# Substitutions in a minibinder against ZnuC

The target was the zinc import ATP-binding protein ZnuC from Actinomycetes.

Target sequence: MSQLRVSGLGASLGGRSVLEGVDLEVEAGELVGLIGPNGAGKTTLIRSILGLIPSSGSVETDGAIGYVPQRHEFAWDFPISVRDAVLQAVTVRRGLLGRARTPHFRAVEEALSLVGMRDLAKRPIGELSGGQRQRVLVARALAIRPAVLLLDEPFTGLDMPTQEMLMDLFRSLADGGRALLMTTHDLIGARAGCDRLYLLRRTIVASGTPADLADADPWIRAFDVRPDNPILDALGVRA

Starting binder sequence: DKYKKLLIIALYFLVRNYGSEENKEYVMKQAKAFYKYFSKRDKDIAEKMKKAIELAKKDIKLIKKYLKELEQ

All structures and effects on binding described here were computational predictions, not measurements.

## Alanine 10 to arginine, lysine 64 to alanine

This variant's modelled interaction was far weaker than that of the starting design, which remained the template. The binder's Ala10, on helix 1, had grazed target Phe78, and its Lys64, on helix 4, had grazed target Leu97. Afterward the binder could not be placed reliably. A long, charged arginine may have fitted poorly beside the target's aromatic ring, though neither substitution was tested alone.

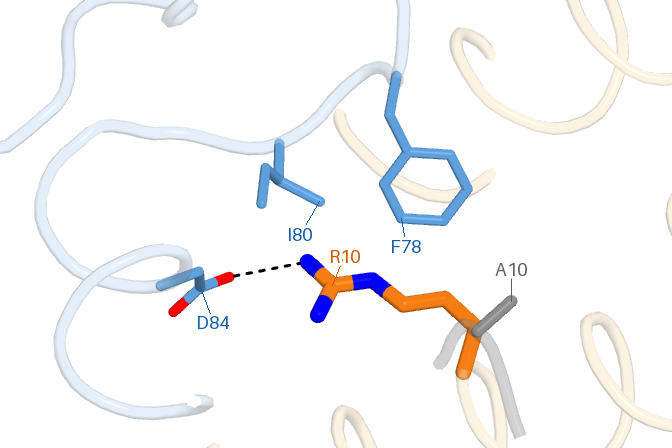
Alanine 10 to arginine near target Phe78, Ile80 and Asp84, with the old side chain gray, the new one orange and target residues blue. Only one of the repeated predictions is pictured each time, with dashes for its possible hydrogen bonds; a bond that most other predictions lack is treated as absent in the text.

## Phenylalanine 34 to methionine, phenylalanine 38 to isoleucine

The modelled interaction weakened sharply. Both helix 2 rings had rested against target Phe78, and Phe34 had also covered target Pro79 and Ile80. Although the replacements were hydrophobic, no dependable binding arrangement emerged, suggesting that this patch needed aromatic size or shape as well.

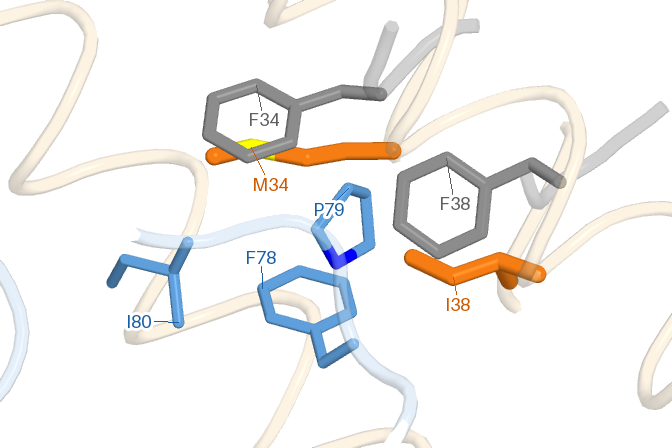
Phenylalanine 34 to methionine and phenylalanine 38 to isoleucine, beside target Phe78, Pro79 and Ile80.

## Phenylalanine 13 to arginine, glycine 19 to proline

Predicted binding became much weaker, and the binder's position uncertain. Phe13 on helix 1 had lain against target Asp84, while the binder's loop residue Gly19 had skimmed target Arg99. Arginine might have been expected to pair with the aspartate, but losing the ring or stiffening the loop with proline could have outweighed any attraction.

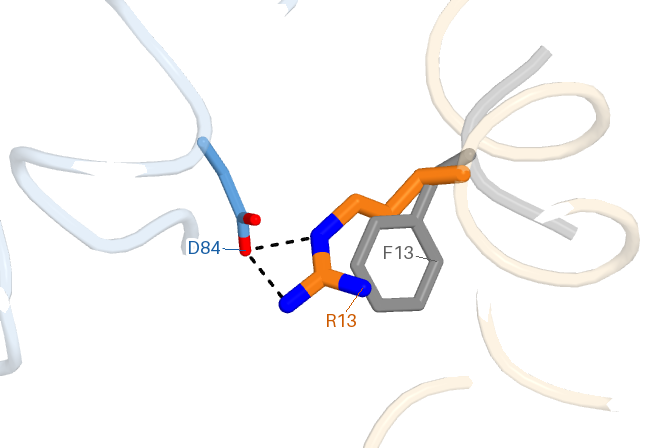
Phenylalanine 13 to arginine, beside target Asp84.

## Alanine 33 to methionine, phenylalanine 38 to valine

Here too the modelled interaction was far weaker, with no trustworthy placement. On helix 2, Ala33 had fitted against target Pro79, and Phe38 against target Phe78. Methionine may have crowded the first contact, and valine may have been too short for the second.

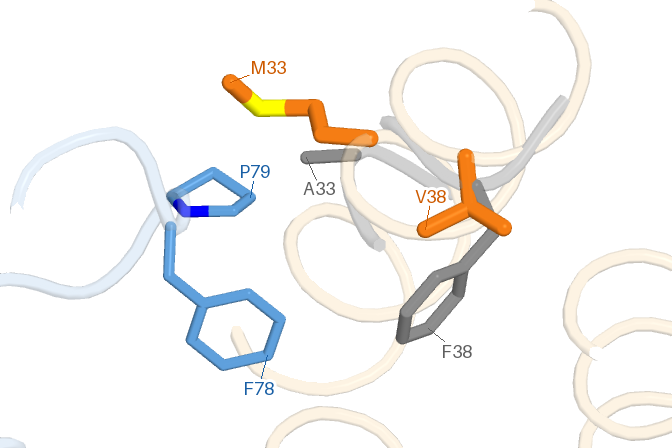
Alanine 33 to methionine and phenylalanine 38 to valine, overlaid on the template's pose near target Phe78 and Pro79.

## Phenylalanine 13 to tryptophan, arginine 16 to asparagine

The modelled interaction got stronger, and this variant became the template. The binder's Trp13 kept the packing against target Asp84 and added a hydrogen bond to it, something tryptophan's ring NH allows and phenylalanine's ring does not. One turn along helix 1, Asn16 retained arginine's packing and hydrogen bond with target Thr91 but lost a backbone bond to target Ala100. The added bond was a plausible source of the gain, although the substitutions were not separated.

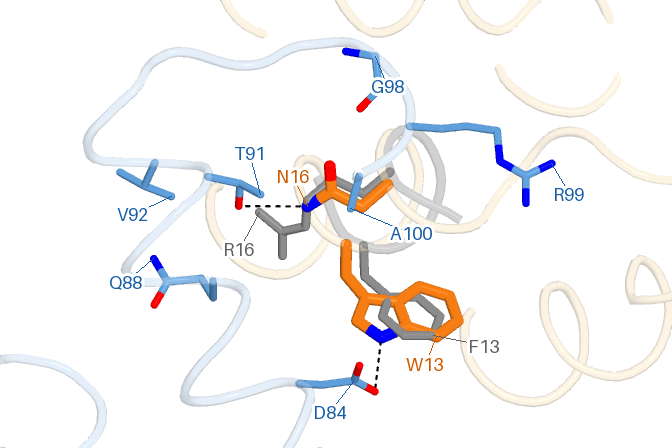
Phenylalanine 13 to tryptophan and arginine 16 to asparagine, with target residues including Asp84, Thr91 and Ala100.

## Lysine 2 to tryptophan, tryptophan 13 to lysine

This pair greatly weakened the modelled interaction and left no credible docking position. The binder's Lys2 had only brushed target Ala75, so removing Trp13 from its place against target Asp84 seemed the likelier cause. Once more, a variant offering that aspartate a positive charge in place of a ring fared poorly.

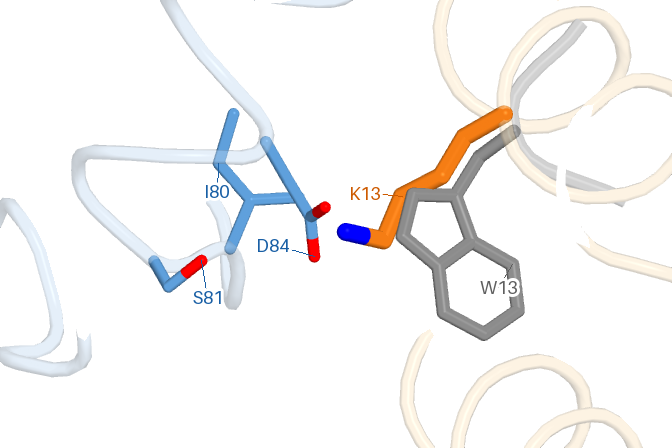
Tryptophan 13 to lysine, overlaid on the template's pose near target Ile80, Ser81 and Asp84.

## Leucine 7 to phenylalanine, leucine 62 to lysine, glutamate 71 to leucine, glutamine 72 to lysine

Together these strengthened the modelled interaction, and all four entered the template. None of these binder positions had made a consistent target contact. Afterward only Leu71, on helix 4, lightly touched target Leu97, while the binder's unchanged Tyr12 gained packing against target Thr91. These small differences did not clearly explain the improvement.

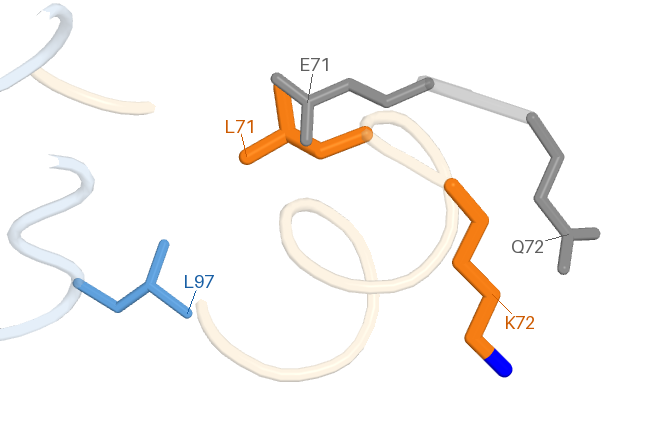
Glutamate 71 to leucine and glutamine 72 to lysine, with target Leu97.

## Tryptophan 13 to histidine, lysine 64 to asparagine, leucine 67 to tyrosine, leucine 71 to phenylalanine

Predicted binding fell steeply. The binder's His13 preserved both the packing and the hydrogen bond with target Asp84. On helix 4, Tyr67 still met target Leu97, but Asn64 hardly reached it, and Phe71 and the unchanged Lys68 lost their contacts with it. Binder Tyr12 and Val15 also stopped packing against target Val92 and Gly98, respectively. The loss may therefore have reflected a looser fit around this target loop.

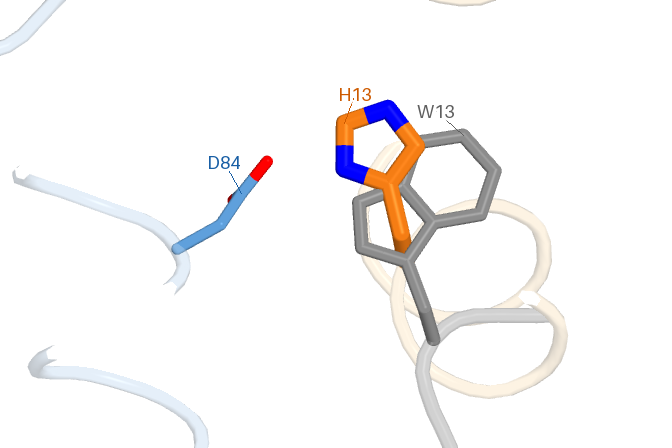
Tryptophan 13 to histidine, beside target Asp84.

## Leucine 6 to methionine, asparagine 16 to valine

The result was a far weaker modelled interaction. On helix 1, Met6 sat against target Ala75 and Phe78 as leucine had. In the current template, Asn16 hydrogen-bonded to the backbone of target Ala100 and, through its own backbone, to target Arg99. Val16 made neither bond and only grazed target Leu87, Thr91, Gly98 and Ala100, pointing to the lost polar contacts as the probable cause.

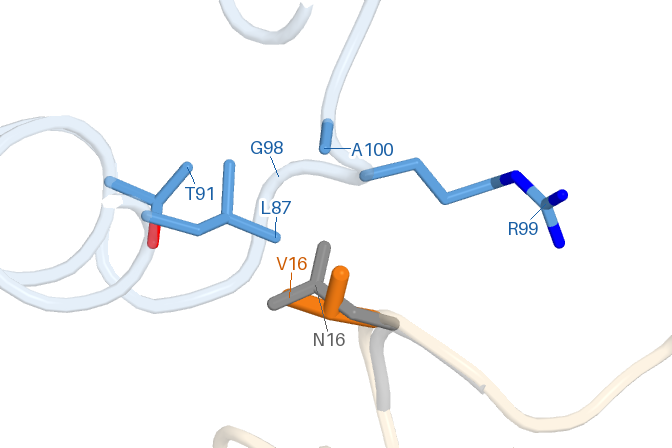
Asparagine 16 to valine, among target Leu87, Thr91, Gly98, Arg99 and Ala100.

## Tyrosine 12 to arginine, glutamate 69 to lysine

The modelled interaction grew stronger, and both substitutions were carried forward. Tyr12 on helix 1 had packed against target Thr91, Val92 and Leu97. Arginine kept only the Val92 contact but added a hydrogen bond to the backbone of target Leu96. Its long aliphatic stem and polar tip may have suited this mix of hydrophobic surface and exposed backbone. Position 69 on helix 4 had no lasting target contact before or after, though an indirect contribution remained possible.

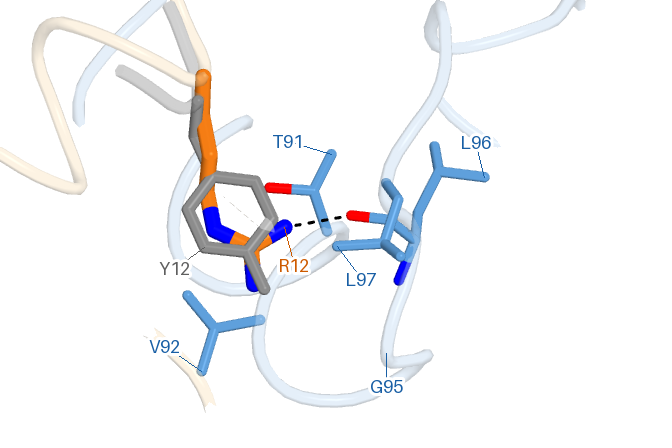
Tyrosine 12 to arginine, near target Thr91, Val92, Leu96 and Leu97.

## Tryptophan 13 to arginine, asparagine 16 to tryptophan, arginine 41 to asparagine, leucine 67 to aspartate

This variant was predicted to bind far more weakly, and in a different pose. The binder's Arg13 left target Asp84 for the backbone of target Gly95 and Gly98, while its Trp16 lodged among target residues including Trp76, Gln88 and Ile125. Binder position 41 lost its salt bridge to target Asp77, and position 67 its packing against target Leu97. The extensive new contacts apparently did not compensate.

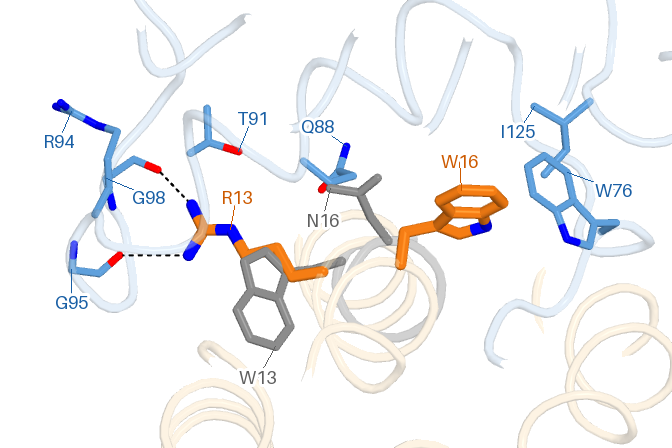
Asparagine 16 to tryptophan and tryptophan 13 to arginine, with the template overlaid on the new pose near target Trp76, Gln88, Gly95, Gly98 and Ile125.

## Leucine 6 to phenylalanine, valine 15 to threonine, tyrosine 26 to asparagine, lysine 68 to alanine

The modelled interaction got weaker. Binder Phe6 maintained contact with target Ala75 and Phe78, but Thr15 traded packing on target Gly98 for a glancing touch of Arg99. Binder Asn26 lost a faint contact with target Asp84, and Ala68 no longer reached target Leu97.

Elsewhere, the binder's Arg12 stopped packing against target Val92, and its Tyr18 and Tyr37 lost hydrogen bonds to target Arg99 and Asp77, respectively. These scattered losses probably outweighed new packing between binder Leu71 and target Leu96.

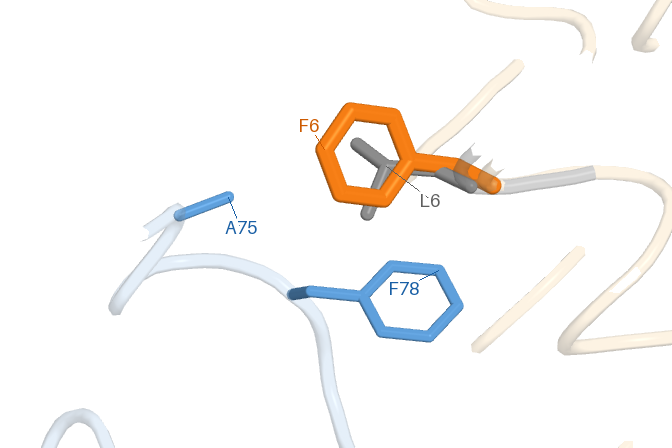
Leucine 6 to phenylalanine, beside target Ala75 and Phe78.

## Alanine 10 to valine, tyrosine 37 to valine

A large drop in predicted binding followed, with no convincing complex. Tyr37 on helix 2 had hydrogen-bonded to target Asp77 and lain across the target's Asp77, Phe78 and Pro79. Valine offered neither that reach nor a hydroxyl. Added bulk at binder position 10, close to target Phe78, may also have hurt.

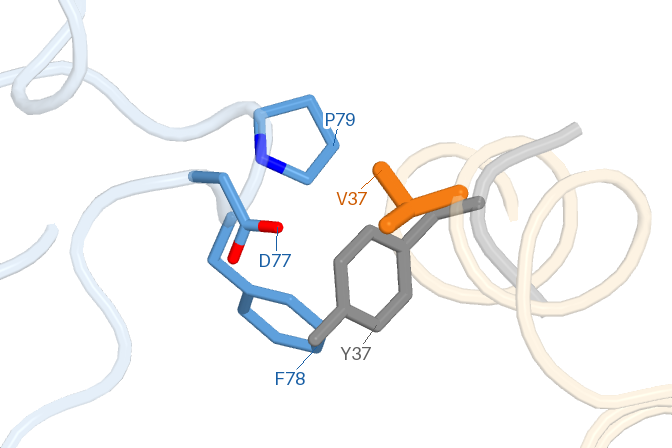
Tyrosine 37 to valine, beside target Asp77, Phe78 and Pro79.

## Arginine 12 to tyrosine, asparagine 16 to arginine

Restoring these starting residues weakened the modelled interaction. Binder Tyr12 packed broadly against target Thr91, Val92, Leu96 and Leu97, but lacked the bond to Leu96's backbone. Binder Arg16 leaned on target Leu87 instead of bonding to Arg99 and Ala100, and binder Tyr18 lost its backbone bond to target Arg99. Along this loop, hydrogen bonds seemed to matter more than extra packing.

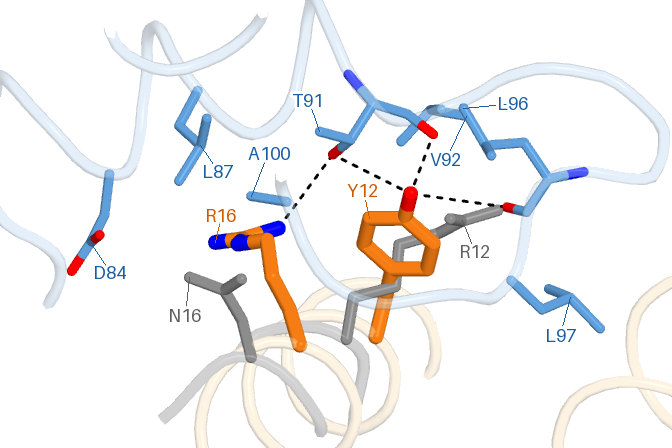
Arginine 12 to tyrosine and asparagine 16 to arginine, with target residues including Leu87, Val92, Leu96 and Ala100.

## Isoleucine 9 to serine, arginine 12 to lysine, glutamine 30 to arginine, phenylalanine 34 to arginine

The modelled interaction became much weaker, and the binder's placement unreliable. Binder Ile9 had packed against target Phe78 and Gln88, and Phe34 against target Phe78 through Ile80. Binder Arg12 and Gln30 had bonded to the target backbone at Leu96 and Pro79, respectively. Making two hydrophobic contacts polar was a likely cause, but no single substitution could be blamed.

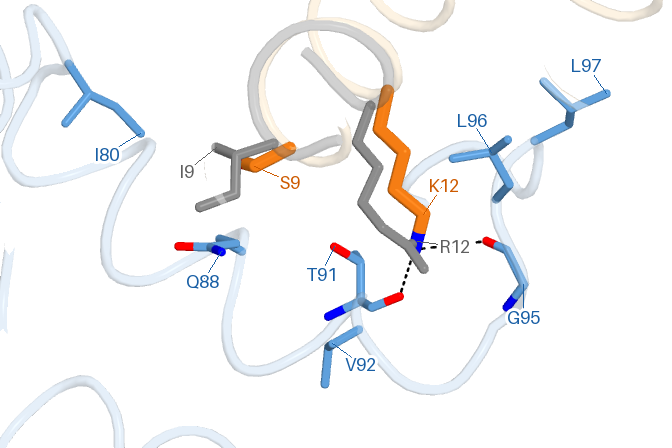
Arginine 12 to lysine and isoleucine 9 to serine, with target residues including Ile80, Gln88, Val92 and Leu96.

## The final design and what the predictions favored

The best design was the template established by tyrosine 12 to arginine and glutamate 69 to lysine. It also carried Phe7, Trp13, Asn16, Lys62, Leu71 and Lys72. Its interface was confidently predicted, and its modelled interaction was far stronger than the starting design's.

Final binder sequence: DKYKKLFIIALRWLVNNYGSEENKEYVMKQAKAFYKYFSKRDKDIAEKMKKAIELAKKDIKKIKKYLKKLLK

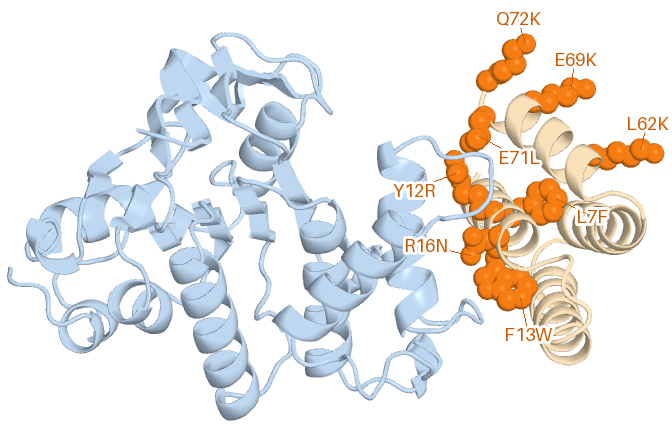
The final complex, with the target pale blue, the binder pale orange and side chains that differ from the start as orange spheres.

The predictions favored a hydrophobic, largely aromatic surface against target Phe78, Pro79 and Ile80. The binder supplied it with aliphatic Leu6 and Ile9, small Ala33, and the rings of Phe34, Tyr37 and Phe38. At its edge, binder Tyr37 and Arg41 engaged target Asp77, and binder Gln30 bonded to the backbone of target Pro79. Opposite target Asp84, the preferred designs had tryptophan at position 13, combining packing with a hydrogen bond. Along the target loop from Leu96 to Ala100, they used the binder's Arg12 and Asn16 to bond to exposed backbone, supported by Tyr18's backbone and by packing from Val15, Leu67 and Lys68.

The predictions disfavored variants that removed the helix 2 rings at 34, 37 or 38, enlarged Ala10 or Ala33, put arginine or lysine at 13, replaced Asn16, or loosened helix 4's contact with target Leu97. Because substitutions always came in groups, each of these single-position preferences remained an inference.